Q: How does the starting design sit on its target? It is a 71-residue minibinder against the bacterial PTS system glucose-specific EIIA component.

Target: MSETLILKAPVSGVVYPLERVPDPVFAQKLVGDGLSVDPTDSCLRAPCAGEVIHVHPASHALTLRTAEGVEVLMHIGIDTVSMKGAGFTPRVKAGDRVETGAPLIDFDLDAVATQAKSLLTQIIITSL

Starting design: MLIKIIIAAFDDAESDEWPETEEEAEELAEEMEEEGGEPVEEYEEDGYRVRVIESTSNGINRLLRIYERLQ

Backbone model:
Amino acid sequence: MSETLILKAPVSGVVYPLERVPDPVFAQKLVGDGLSVDPTDSCLRAPCAGEVIHVHPASHALTLRTAEGVEVLMHIGIDTVSMKGAGFTPRVKAGDRVETGAPLIDFDLDAVATQAKSLLTQIIITSL
Amino acid sequence: MLIKIIIAAFDDAESDEWPETEEEAEELAEEMEEEGGEPVEEYEEDGYRVRVIESTSNGINRLLRIYERLQ
């Protein structure tokens, strides 16, 4: 029986510990533990199979729930809620079931890099 | 009962080295530990041991962040 859950980082790039994220909510692990990535691609993809339980109205963040009951938050960039959805195109909605690697959110990497506080993109286990 | 969560991060999204199963992930972790020696980061918090293992293979950087439930 599987006793291990595998989460694939939802973007490619250089990995940073959460403590380096320029937002204390993430850096102090107030929402959970995980890592951040400085992305080199522009599509957030599913880290595992699961159900989409929430897509933020500004389309920069999404939560999955796995069959094991683990909830995984993915958050693109820092202060990206302030872009109010500009530069983000969700590919899924709450209630959708996805498999590992499924596209979740397309984002305009250049727009985020220019307008947001940071491109650092988080994958966080909120139920740890 | 789930006792381990592994976040796997590669710098090439199309790499065919992604582990698909628990066994593959465990084999990859062992391989990376042999290549790199000590974990980049290791600590215990709130009932979990956390280990971060990193290596480079053929120009591809690979990192595993491993959460293991303490007994």

A: Every structure and binding outcome here is computed, not measured. The binder's first strand lies along the target's N-terminal strand, with binder Lys4, Ile6 and Ala8 making backbone hydrogen bonds to target Glu3, Leu5, Leu7 and Ala9. Between them, binder Ile5 and Ile7 cover a hydrophobic patch that includes target Leu7, Leu35 and Ile125. Across the binder's sheet, Tyr43, Arg65 and Tyr67 converge on target Asp33. This design is the first template, meaning the best so far, on which each variant is built.

Q: What happens with I6N+Y67F?

A: The calculation strongly disfavors it. In the template, binder Ile6 rests against target Thr4, and binder Tyr67 hydrogen-bonds to target Asp33 and the Gly34 backbone. The variant has no reliable placement on the target, so its contacts cannot be read. Asparagine is a poor strand former and phenylalanine lacks the hydroxyl, so either mutation could contribute.

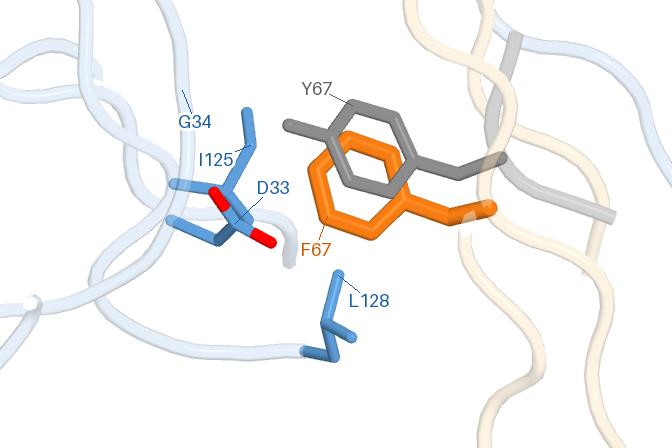
Y67F near target Asp33, Gly34, Ile125 and Leu128, with the old side chain gray, the new one orange and target residues blue. In every panel, a dashed line is a polar contact in that particular model; the discussion ignores those that don't recur across predictions.

Q: And I3D+Y67F?

A: This pair is disfavored. Binder Phe67 still touches target Asp33 and Ile125, but gives up both hydrogen bonds and the contact with target Leu128. Binder Asp3 keeps the backbone bond to target Glu3, without the packing isoleucine supplies there. The missing hydroxyl is a plausible cost, though it is not isolated.

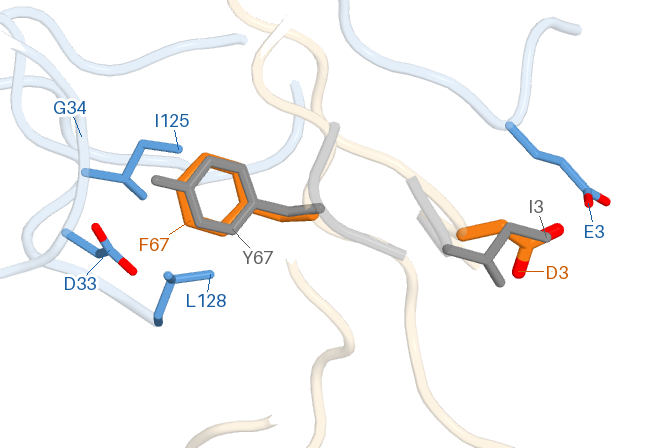
Y67F and I3D with target Glu3, Asp33, Gly34 and Ile125.

Q: What about I6V+D46N+Y67F?

A: It is also disfavored. Binder Val6 preserves the strand pairing but shifts its packing from target Thr4 to target Ile6, and the binder's loop residue Asn46 only grazes target Leu128. This time binder Phe67 retains all of tyrosine's packing partners while losing its hydrogen bonds, which suggests that the ring alone is not enough.

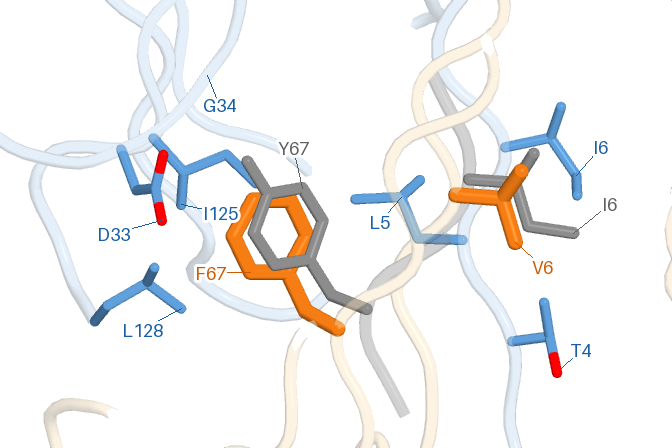
Y67F and I6V with target Thr4, Ile6, Asp33 and Gly34.

Q: How does W18Y+E22A fare?

A: The calculation favors it, and it becomes the template. In a binder loop, Tyr18 lies against target Lys8 as tryptophan does. In the binder's first helix, Ala22 still touches target Thr4 but loses glutamate's hydrogen bonds to that residue and the target Glu3 backbone. Meanwhile, binder Glu20 gains a salt bridge to target Lys8, binder Glu26 meets target Thr4, and the two chains' Ile6 residues touch. Smaller side chains may let this region settle better.

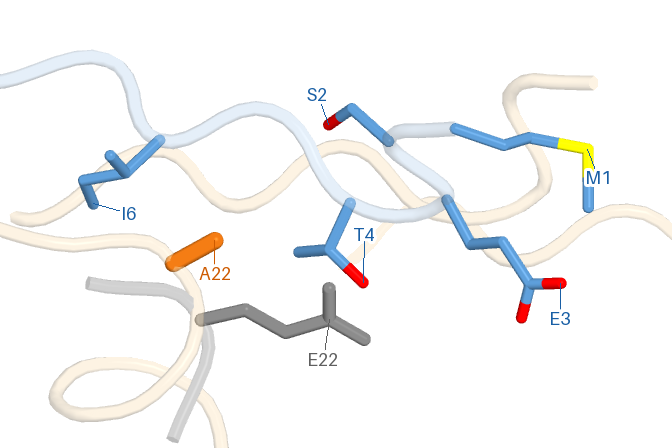
E22A beside target Ser2, Glu3, Thr4 and Ile6.

Q: What does A8H+A25I do?

A: It is heavily disfavored. Binder His8 keeps the backbone bonds to target Leu7 and Ala9, and Ile25 in the binder's helix keeps the contact with target Ile6. The salt bridge from binder Glu20 to target Lys8 disappears. Extra bulk may displace the loop between the two sites, but the contacts explain little of so large a drop.

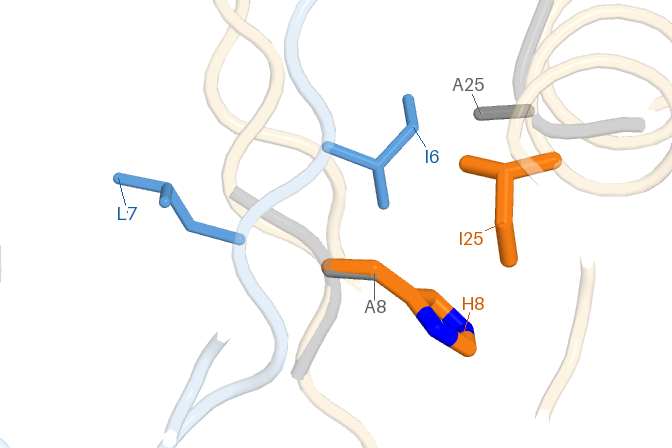
A8H and A25I beside target Ile6 and Leu7.

Q: And P19M+Y48V?

A: The calculation disfavors this by a wide margin. Binder position 19 only skims the target, as proline or methionine. On the binder's third strand, Val48 loses tyrosine's contact with target Leu128, and binder Glu20 again loses its salt bridge. Valine is probably too short to reach, and removing proline may loosen the loop.

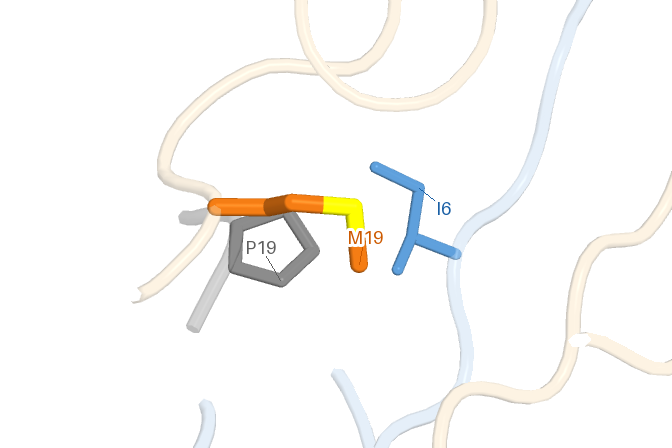
P19M beside target Ile6.

Q: What comes of A9P+F10L+Y48G?

A: It is strongly disfavored, and no dependable bound arrangement emerges. In the template, binder Ala9 and Phe10 make only light contact, while binder Tyr48 meets target Leu128. Proline removes a backbone NH from the pairing strand, and glycine tends to destabilize sheets, so the damage may lie in the binder's own fold.

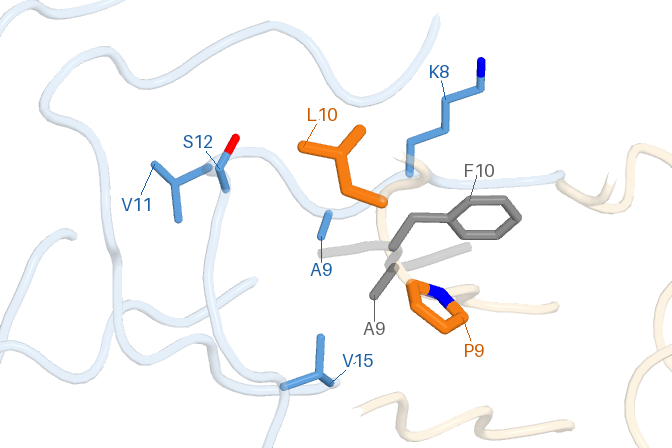
F10L and A9P with target Ala9, Ser12 and Val15.

Q: How about E26V+R65L?

A: This variant is sharply disfavored. Binder Arg65 forms a salt bridge with target Asp33 and a hydrogen bond to the target Gly34 backbone. Leucine offers only packing there, and neighboring binder Tyr67 loses its hydrogen bonds too. Binder Val26 gives up glutamate's hydrogen bond and packing with target Thr4. New hydrophobic contacts from binder Ile5 and Ile7 apparently cannot make up for these losses.

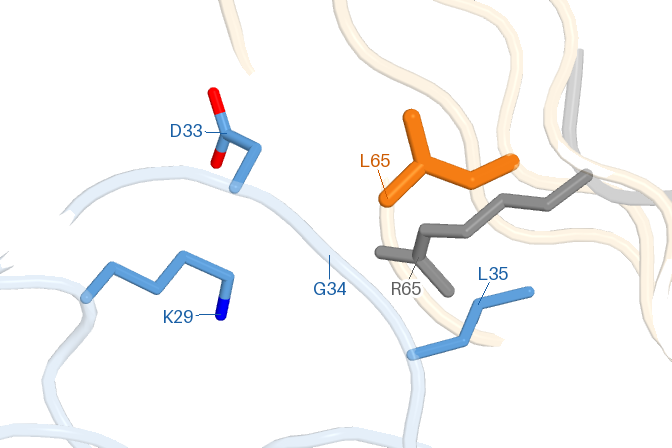
R65L with target Lys29, Asp33, Gly34 and Leu35.

Q: What is the result for K4I+I5L?

A: The calculation disfavors it. Binder Ile4 keeps lysine's backbone bonds and its contact with target Thr4. Binder Leu5 still reaches target Leu7 and Ile125 but no longer Val70, and binder Ile6 loses its side-chain contacts. The beta-branched shape of isoleucine may suit position 5 better.

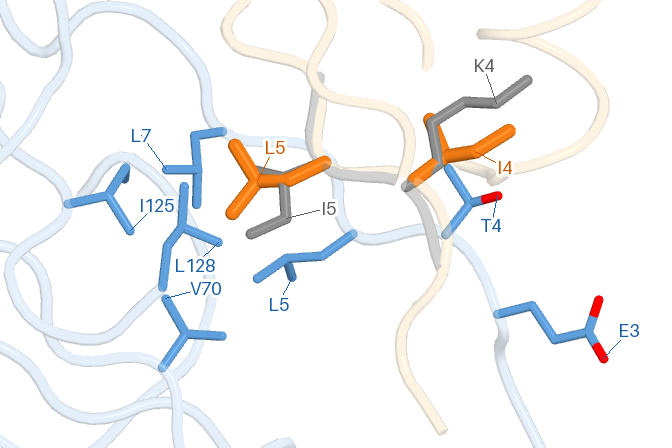
I5L and K4I with target Thr4, Leu7, Val70 and Ile125.

Q: And for K4I+I5F?

A: That one is strongly disfavored. Binder Ile4 behaves as before, while Phe5 leaves target Leu7 and picks up target Leu5 and Leu128. Binder Glu20 loses its salt bridge, and binder Glu26 its hold on target Thr4. Since this variant and the previous one share K4I, the larger drop belongs to phenylalanine, whose ring may be too bulky here.

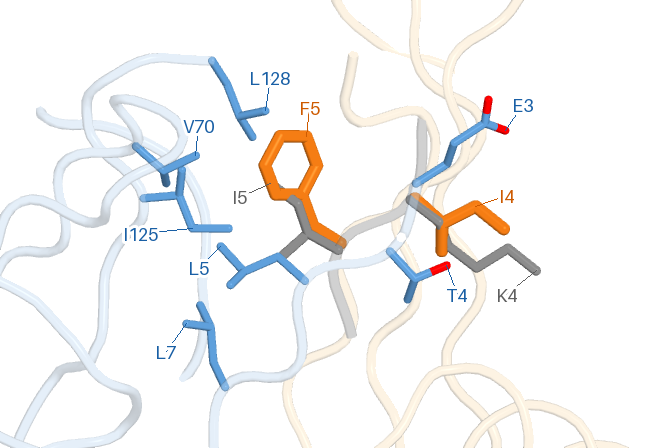
I5F and K4I with target Leu5, Leu7, Val70, Ile125 and Leu128.

Q: Where does Y18T+E26A+L63I land?

A: It is disfavored relative to the template. Binder Thr18 and Ile63 keep their predecessors' contacts with target Lys8 and Val15, respectively. Binder Ala26 cannot reach target Thr4, and binder Ala25 parts from target Ile6. Although the binder loop at Asp11 and Ala13 gains contacts, poorer anchoring of the helix may outweigh them.

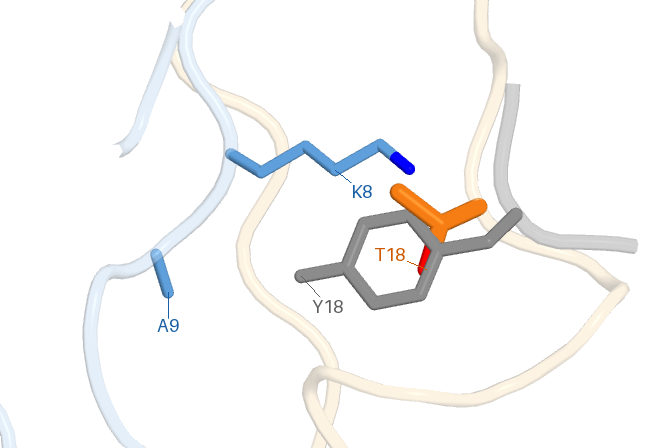
Y18T beside target Lys8 and Ala9.

Q: What about A9M+E20A+Y67W?

A: The calculation heavily disfavors it. Binder Met9 reaches much further than alanine, into the patch around target Leu35, Val37 and Ile123, yet binder Ile5 loses target Leu7 and Ile125. Binder Ala20 cannot form the salt bridge to target Lys8, and binder Trp67 lacks tyrosine's bonds to target Asp33 and Gly34. More packing at one spot seems not to repay losses at several others.

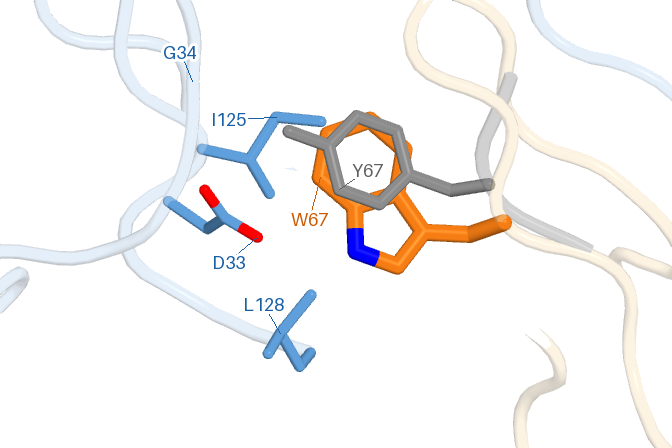
Y67W with target Asp33, Gly34, Ile125 and Leu128.

Q: How does A8D+A25V+E26Y do?

A: It is disfavored by a large margin. Binder Asp8 keeps the strand pairing, Val25 still touches target Ile6, and Tyr26 hydrogen-bonds to target Thr4 as glutamate does. The contacts do not explain the result. As with A8H+A25I, both alanines are enlarged, so space may be tight at one or both.

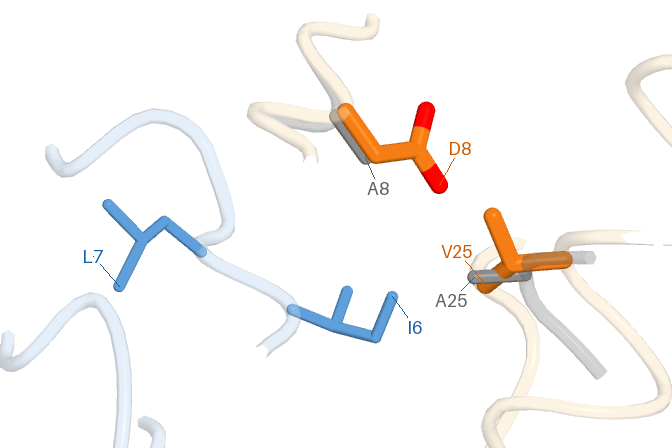
A8D and A25V beside target Ile6 and Leu7.

Q: And I5L+I6Y+Y67H?

A: This combination is disfavored. Binder Leu5 again misses target Val70, while Tyr6 keeps isoleucine's contacts. Binder His67 merely touches target Asp33, without tyrosine's hydrogen bonds or its reach to target Ile125 and Leu128. Binder Glu20 and Glu26 also lose their polar links, leaving several possible causes.

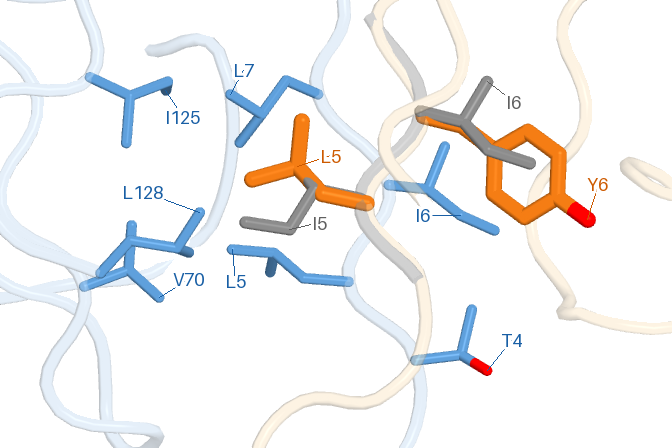
I6Y and I5L with target Thr4, Ile6, Leu7 and Val70.

Q: What happens with A13N+Y48W?

A: It is favored by the calculation and takes over as the template. Where binder Ala13 only brushes target Ser12, Asn13 packs against it, bonds to it through the binder backbone, and hydrogen-bonds to the backbone of target Ala9 and Val11. Binder Asp11 gains a backbone bond to target Gly13, and binder Trp48 keeps the contact with target Leu128. The amide plausibly fastens the two loops together, though the mutations are not tested separately.

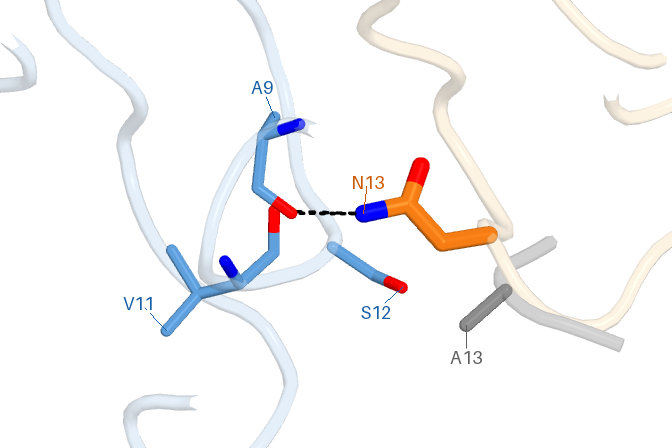
A13N beside target Ala9, Val11 and Ser12.

Q: What does I3D+Y18M+R65K give?

A: The calculation favors it, so it becomes the template. Binder Asp3 retains the contacts with target Ser2 and Glu3. Binder Met18 stays against target Lys8 but drops a hydrogen bond that tyrosine makes to the target Ala9 backbone. Binder Lys65 preserves arginine's links to target Asp33, Gly34 and Leu35, without its close approach to the positive charge of target Lys29. Reduced repulsion may explain the gain, but three mutations arrive together.

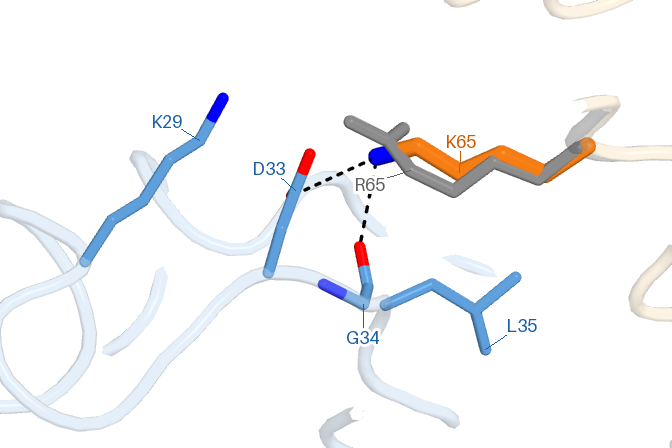
R65K with target Lys29, Asp33, Gly34 and Leu35.

Q: Which design is best overall?

A: This last template, which the calculation strongly favors over the start. It carries I3D+A13N+W18M+E22A+Y48W+R65K, and its interface is predicted with confidence.

Final design: MLDKIIIAAFDDNESDEMPETAEEAEELAEEMEEEGGEPVEEYEEDGWRVRVIESTSNGINRLLKIYERLQ

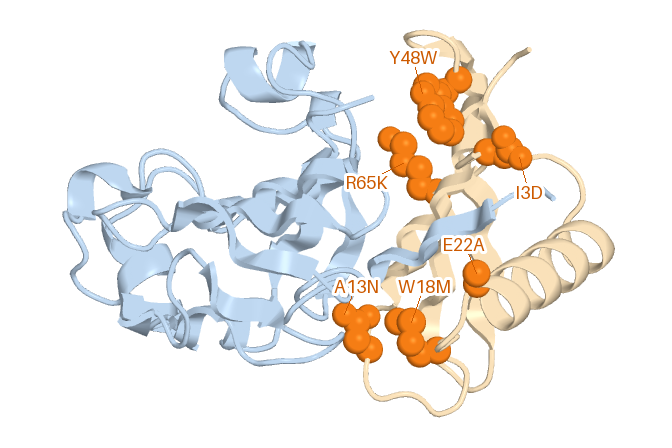
The final complex, with the target pale blue, the binder pale orange and side chains that differ from the start as orange spheres.

Q: So what does this target want from a binder?

A: The predictions favor a binder strand paired with target residues Glu3 to Ala9, with isoleucines at binder positions 5 and 7 covering the hydrophobic patch around target Leu7. At target Asp33 and Gly34 they favor polar partners: the hydroxyl of binder Tyr67, supported by Tyr43, and a positive charge at binder position 65, where lysine stays clear of target Lys29.

Around that core, the favored binder has Asn13 bonding to the target's loop backbone, a large aromatic at position 48 against target Leu128, Met18 against target Lys8, and a small Ala22 with a hydrogen-bonding Glu26 at target Thr4.

The predictions argue against replacing binder Tyr67, reshaping Ile5, enlarging Ala8 and Ala25 together, making positions 26 or 65 nonpolar, and putting proline or glycine into the binder's strands. Because every variant combines mutations, these preferences are mostly inferences, but added hydrophobic contact is not favored where it comes with the loss of the hydrogen bonds at target Asp33 and Gly34.